The starting design is a 126-residue nanobody (VHH) modelled against phosphoribosyl-ATP pyrophosphatase from Deferribacterales. All structures, and all calls on whether a substitution strengthens, weakens or preserves binding, are computed rather than measured.

Target sequence: MNVEIIEKLVEVVRERKANPSDNSYTCQLLNGGSNKIIKKLGEENAELIKAILTEDDKDVAGETADLLYHLIVALEFRNVQFEDVLGVLQERFGKSGIRK

Starting nanobody: QVQLVESGGGLVQPGGSLRLSCAASGFSSELYSALGMGWFRQAPGQGLEAVAAISGSGDRIYYADSVKGRFTISRDNSKNTLYLQMNSLRAEDTAVYYCAATFTETFSDSHGYEYWGQGTLVTVSS

Numbering runs sequentially along each chain and follows no antibody scheme. The nanobody sits on a mostly helical surface, mainly through CDR3. Its Phe103 and Thr104 lie against target Tyr69, while its Tyr113, Glu114 and framework Trp116 hydrogen-bond along the target stretch from Asn23 to Thr26. In CDR1, Leu31 rests on target Ile5 and Lys8. CDR2 adds salt bridges, from binder Asp59 to target Lys58 and from binder Arg60 to target Asp56 and Asp59.

Each variant is built on and compared with the template, meaning the best design so far.

## Variant 1: Tyr115Asp

Tyr115Asp, in CDR3, is expected to reduce affinity. The tyrosine only grazes target Val12 and Arg16, and the variant has no reliable pose, so contacts do little to explain the loss. An acid near an arginine looks attractive, but the ring may shelter this edge of the interface or support the loop in a way aspartate cannot.

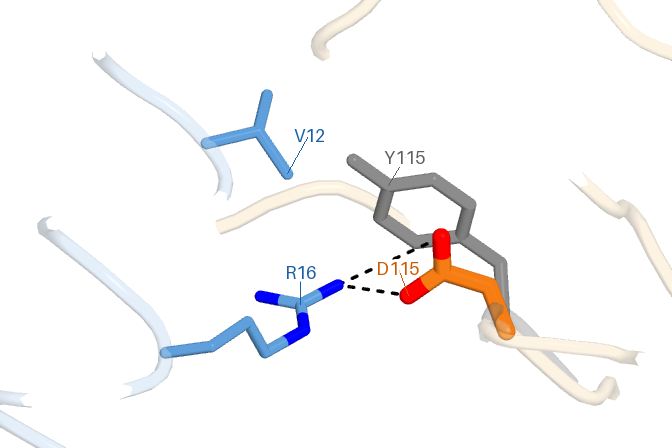
Tyr115Asp near target Val12 and Arg16, with the old side chain in gray, the new one in orange and target residues in blue. Each close-up shows one of several predicted models, with close polar atoms joined by dashes; the text counts only contacts that most of the models share.

## Variant 2: Tyr115Glu

With Tyr115Glu, computed binding goes down. Glutamate has more reach toward target Arg16 than aspartate, yet this complex cannot be placed with confidence either. Since both lengths fare poorly, losing the aromatic ring may be the shared problem.

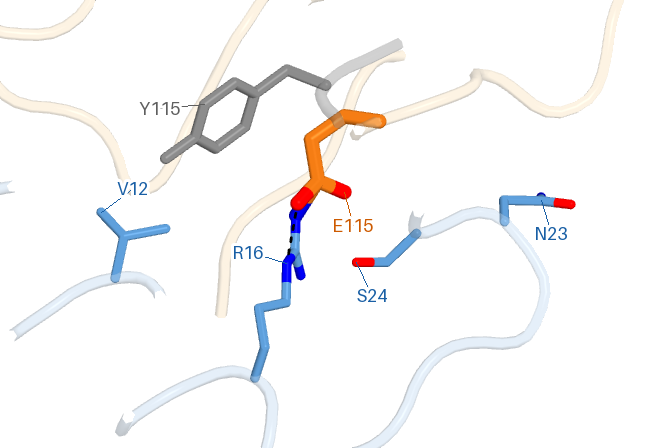
Tyr115Glu with target Val12, Arg16, Asn23 and Ser24.

## Variant 3: Glu114Tyr

The CDR3 substitution Glu114Tyr is predicted to be damaging. The glutamate forms a salt bridge with target Arg16 and hydrogen-bonds to target Ser24 and Thr26, as well as to the backbone of Tyr25 and Thr26. Its own backbone also bonds to Arg16. No dependable pose emerges with tyrosine, whose bulky, neutral ring probably cannot reproduce this compact polar network.

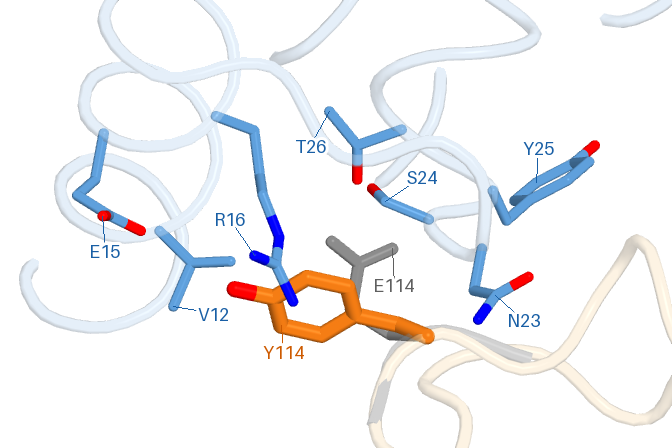
Glu114Tyr laid onto the template's pose, among target Arg16, Ser24, Tyr25 and Thr26.

## Variant 4: Glu114Arg

Glu114Arg scores below the template. The binding mode becomes uncertain, but the old contacts suggest a reason. The target's hydroxyls and backbone amides here suit a hydrogen-bond acceptor, whereas arginine is a donor and would also bring positive charge close to target Arg16.

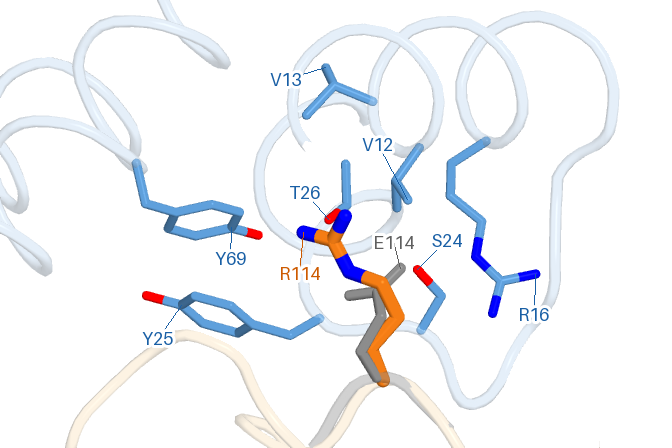
Glu114Arg overlaid on the template's pose, with target Arg16, Ser24, Tyr25 and Thr26.

## Variant 5: Arg60His and Glu114Thr

Combining Arg60His in CDR2 with Glu114Thr in CDR3 is expected to reduce affinity. Histidine is shorter than arginine and mostly neutral, so it is unlikely to keep the salt bridges to target Asp56 and Asp59. Threonine lacks the charge and reach of the glutamate it replaces. With two sites altered and no trustworthy pose, the loss cannot be divided between them.

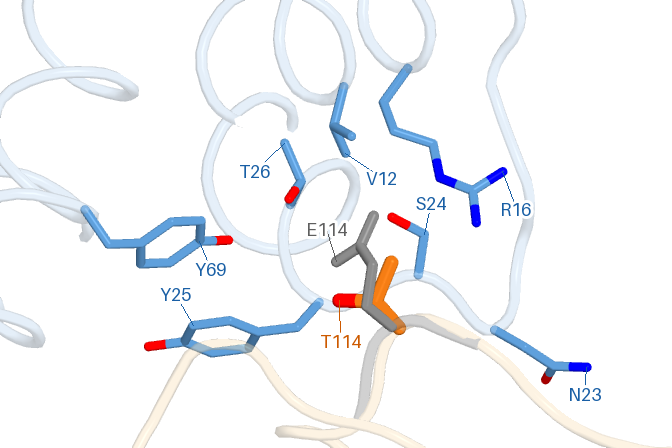
Glu114Thr placed on the template's pose, near target Arg16, Ser24, Tyr25 and Thr26.

## Variant 6: Phe103Gly

The modelled interface deteriorates with Phe103Gly. In the template, this CDR3 ring covers a hydrophobic patch made of target Leu9, Val12 and Tyr69, while the variant finds no convincing position. Glycine probably leaves the patch uncovered, and its flexibility may loosen the loop as well.

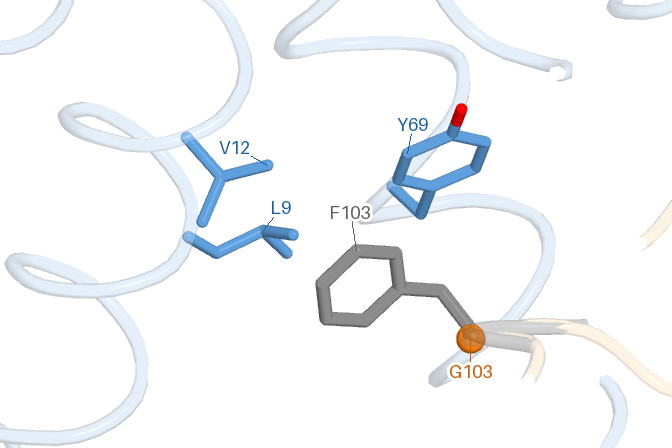
Phe103Gly laid onto the template's pose, facing target Leu9, Val12 and Tyr69.

## Variant 7: Tyr113Asn and Glu114Gln

Tyr113Asn and Glu114Gln together are predicted to be damaging. Binder Tyr113 makes a backbone-to-backbone hydrogen bond with target Tyr25, which asparagine could in principle retain. Glutamine keeps the size of glutamate, but removes its charge and exchanges an acceptor oxygen for a donor group. That could upset the network around target Ser24 and Thr26, although the pose is unreliable and neither substitution is tested alone.

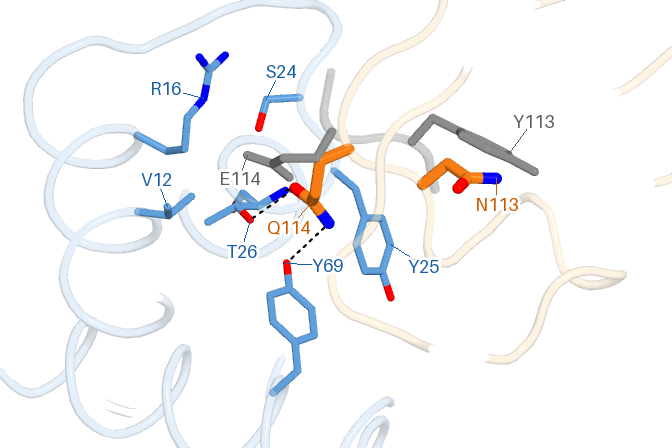
Tyr113Asn and Glu114Gln with target Arg16, Ser24, Tyr25 and Thr26.

## Variant 8: Glu114Asp

Glu114Asp is predicted to be tolerated, scoring about level with the template. Aspartate keeps the hydrogen bonds to target Ser24 and Thr26, including the Thr26 backbone, and its own backbone still bonds to target Arg16. It loses the Arg16 salt bridge and the bond to the Tyr25 backbone. In exchange it fits against target Tyr25 and Thr26, and binder Tyr115 settles onto Arg16.

This suggests that a carboxylate accepting hydrogen bonds at the start of this target helix matters more than the salt bridge itself. With no clear gain, the starting design remains the template.

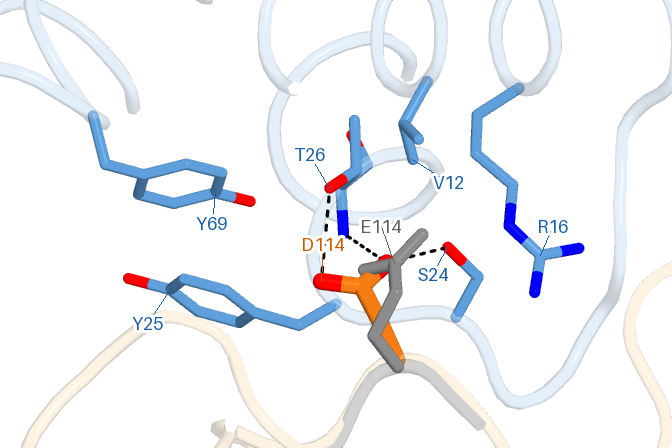
Glu114Asp beside target Arg16, Ser24, Tyr25 and Thr26.

## Variant 9: His111Glu

His111Glu, in CDR3, is expected to enhance affinity. The histidine merely brushes target Tyr25 and Gln28, whereas glutamate forms a salt bridge with target Lys36. The likely benefit is that a nearly idle position now has a partner of opposite charge. Glu111 is carried forward.

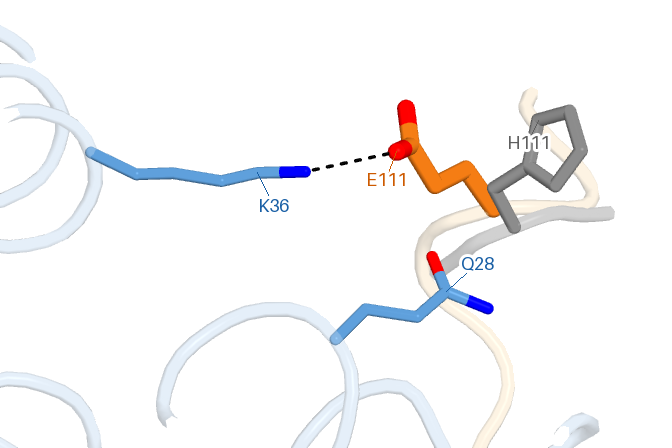
His111Glu with target Gln28 and Lys36.

## Variant 10: Gly112Gln and Glu114Gln

Gly112Gln with Glu114Gln scores far below the new template. Binder Gly112 has only slight contact with target Tyr25, and the variant gives no credible pose to show where a side chain would go. Glu114Gln has now appeared in two unfavorable pairs, which casts suspicion on the missing carboxylate, though glutamine at 112 may add a cost of its own.

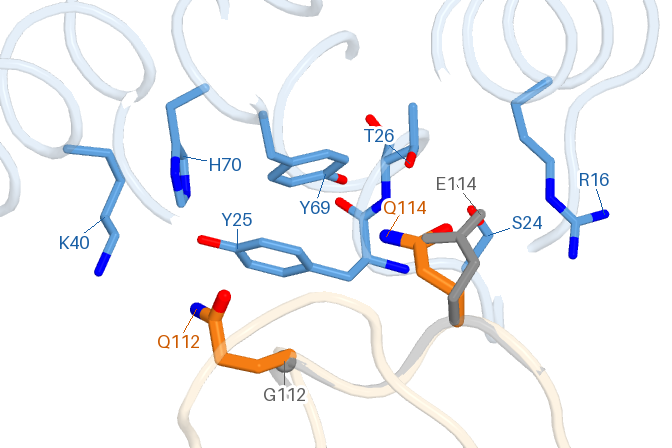
Gly112Gln and Glu114Gln overlaid on the template's pose, with target Arg16, Ser24, Tyr25, Thr26 and Lys40.

## Variant 11: Leu31Tyr

Computed binding goes down with Leu31Tyr in CDR1. In the current template the leucine leans on target Lys8, and tyrosine contacts both Lys8 and Ile5, so the contacts do not account for the result. The larger, more polar side chain may simply fit this helix face less comfortably. Leu31 stays.

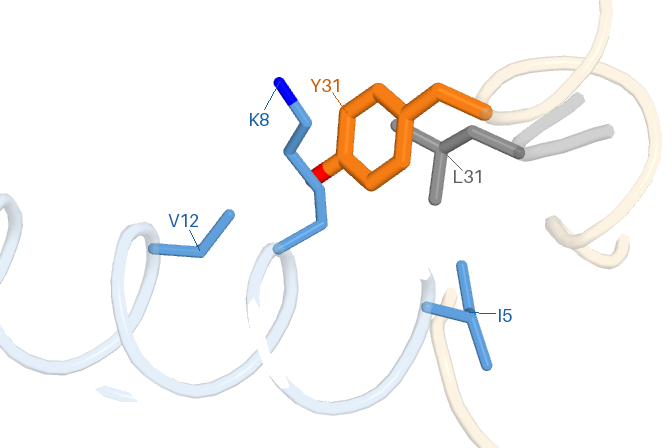
Leu31Tyr next to target Ile5, Lys8 and Val12.

## Variant 12: Tyr115Gln

Tyr115Gln is predicted to be severely damaging. The tyrosine again has only marginal contact with target Val12 and Arg16, yet replacing it leaves the docking uncertain. Glutamine is neutral, so negative charge cannot be the common explanation for the losses at this position. A structural role for the ring, perhaps in positioning binder Glu114 next door, would fit all three replacements.

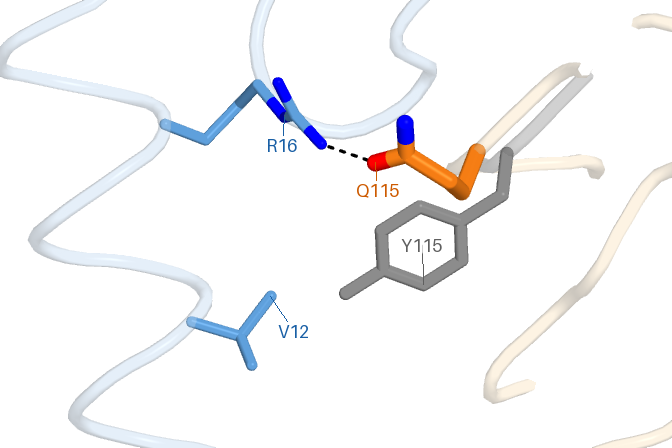
Tyr115Gln with target Val12 and Arg16.

## Variant 13: Glu30Asn and Glu114Met

The modelled interface deteriorates sharply when Glu30Asn is paired with Glu114Met. Binder Glu30, in CDR1, hardly reaches target Asn2, so it has little direct contact to lose. Methionine at 114 is a poor substitute for a carboxylate bonded to target Arg16, Ser24 and Thr26. That makes it the likelier cause, but the variant has no firm pose and does not separate the two.

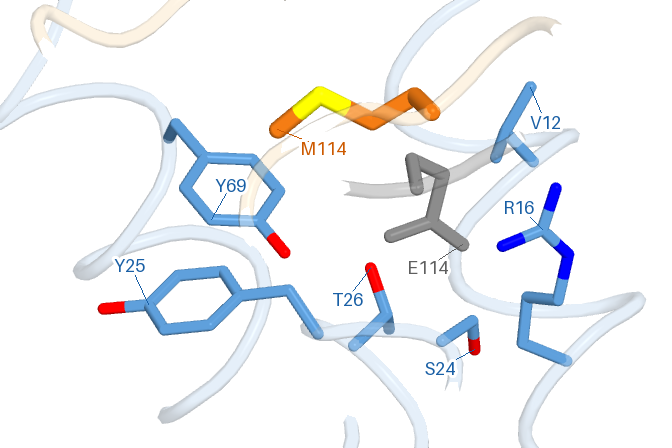
Glu114Met among target Arg16, Ser24, Tyr25 and Thr26.

## Variant 14: Thr104Lys and Glu111Arg

Thr104Lys plus Glu111Arg is expected to reduce affinity greatly. In the template, binder Thr104 sits against target Asp66 and Tyr69, and binder Glu111 pairs with target Lys36. The variant cannot be docked reliably. Lysine may be too long for the threonine's space despite the nearby acid, and arginine reverses the charge facing Lys36. Either or both could be responsible.

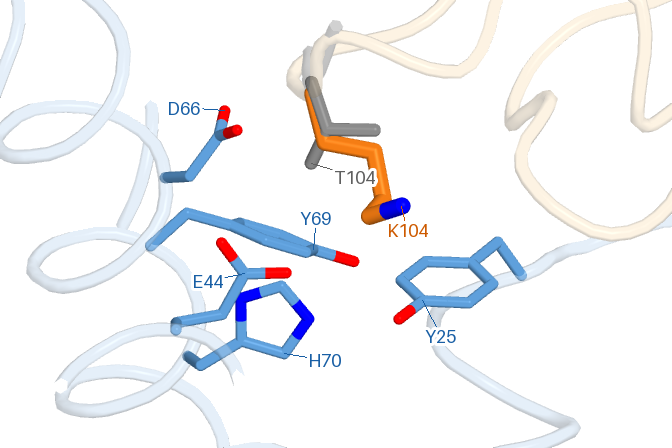
Thr104Lys with target Tyr25, Glu44, Asp66, Tyr69 and His70.

## Variant 15: Glu30Leu and Thr106Lys

With Glu30Leu and Thr106Lys, computed binding goes up. Where binder Glu30 only skimmed target Asn2, leucine lies against target Glu4 and Ile5. In CDR3, Thr106 had no consistent target contact, while lysine makes salt bridges with target Glu44, Glu47, Glu63 and Asp66.

A long, positive side chain is a natural match for that acidic cluster, and leucine plausibly adds nonpolar packing while removing an acid near target Glu4. Their separate contributions are unknown, and both enter the template.

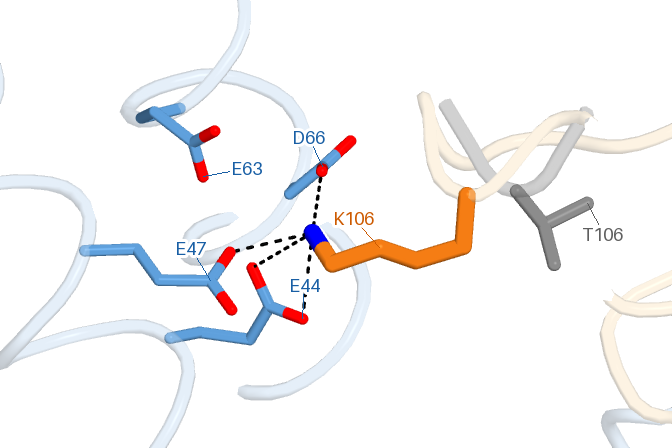
Thr106Lys with target Glu44, Glu47, Glu63 and Asp66.

## Variant 16: Glu111Arg

On its own, Glu111Arg scores below the template. The salt bridge to target Lys36 disappears, and arginine makes only glancing contact with target Tyr25 and Gln28, much as the original histidine did. This supports the idea that the position benefits from negative charge, and the template keeps Glu111.

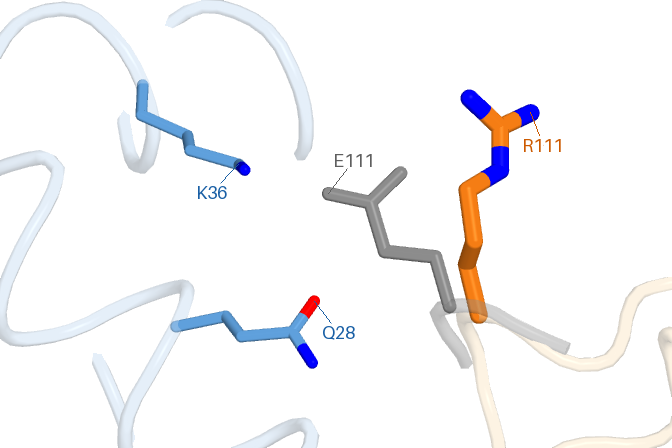
Glu111Arg near target Gln28 and Lys36.

## Variant 17: Glu105Thr and Gly112Tyr

The modelled interface improves with Glu105Thr and Gly112Tyr, both in CDR3. Binder Glu105 holds target Asp66 only through a backbone hydrogen bond. Threonine preserves that bond, adds one from its side chain and nestles against target Gly62 and Asp66. It also takes a negative charge away from an acidic surface.

At 112, tyrosine turns glycine's faint contact with target Tyr25 into real packing and hydrogen-bonds to target Lys40. Neighboring binder Glu111 gains contact with Tyr25 and a salt bridge to Lys40. Either substitution could contribute, and they are kept as a pair.

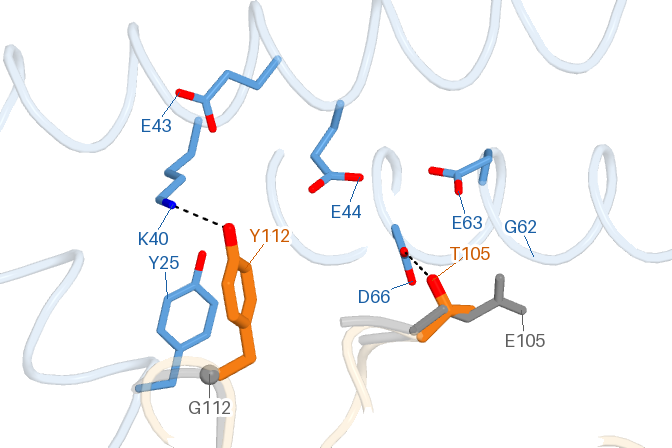
Glu105Thr and Gly112Tyr with target Tyr25, Lys40, Gly62, Glu63 and Asp66.

## The resulting design

Variant 17 is the best overall and scores far above the starting design, with a confidently predicted interface. It carries Glu30Leu, Glu105Thr, Thr106Lys, His111Glu and Gly112Tyr.

Final nanobody: QVQLVESGGGLVQPGGSLRLSCAASGFSSLLYSALGMGWFRQAPGQGLEAVAAISGSGDRIYYADSVKGRFTISRDNSKNTLYLQMNSLRAEDTAVYYCAATFTTKFSDSEYYEYWGQGTLVTVSS

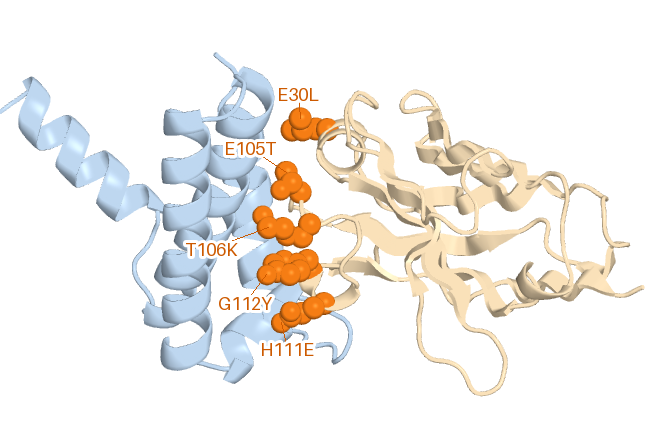
The whole final complex, with the target in pale blue, the binder in pale orange and side chains that differ from the start as orange spheres.

The predictions favor an interface carried by CDR3. At its core are a carboxylate at binder position 114, either glutamate or aspartate, facing target Ser24 to Thr26, and a large hydrophobic side chain such as phenylalanine at 103, over target Leu9, Val12 and Tyr69. Tyrosine is preferred at binder position 115 despite its modest contacts.

Around that core, the models reward matching charge locally, with an acid at 111 for target Lys36 and Lys40. Paired substitutions also support lysine at 106 in the target's acidic cluster, leucine at 30 against target Glu4 and Ile5, threonine at 105 beside target Asp66, and tyrosine at 112 against target Tyr25. The CDR2 salt bridges from binder Asp59 and Arg60 persist in the final model, though their value is not isolated.

The changes predicted to be worth avoiding are removing the carboxylate at 114, stripping the ring from 103 or 115, placing arginine at 111 and enlarging binder Leu31 to tyrosine.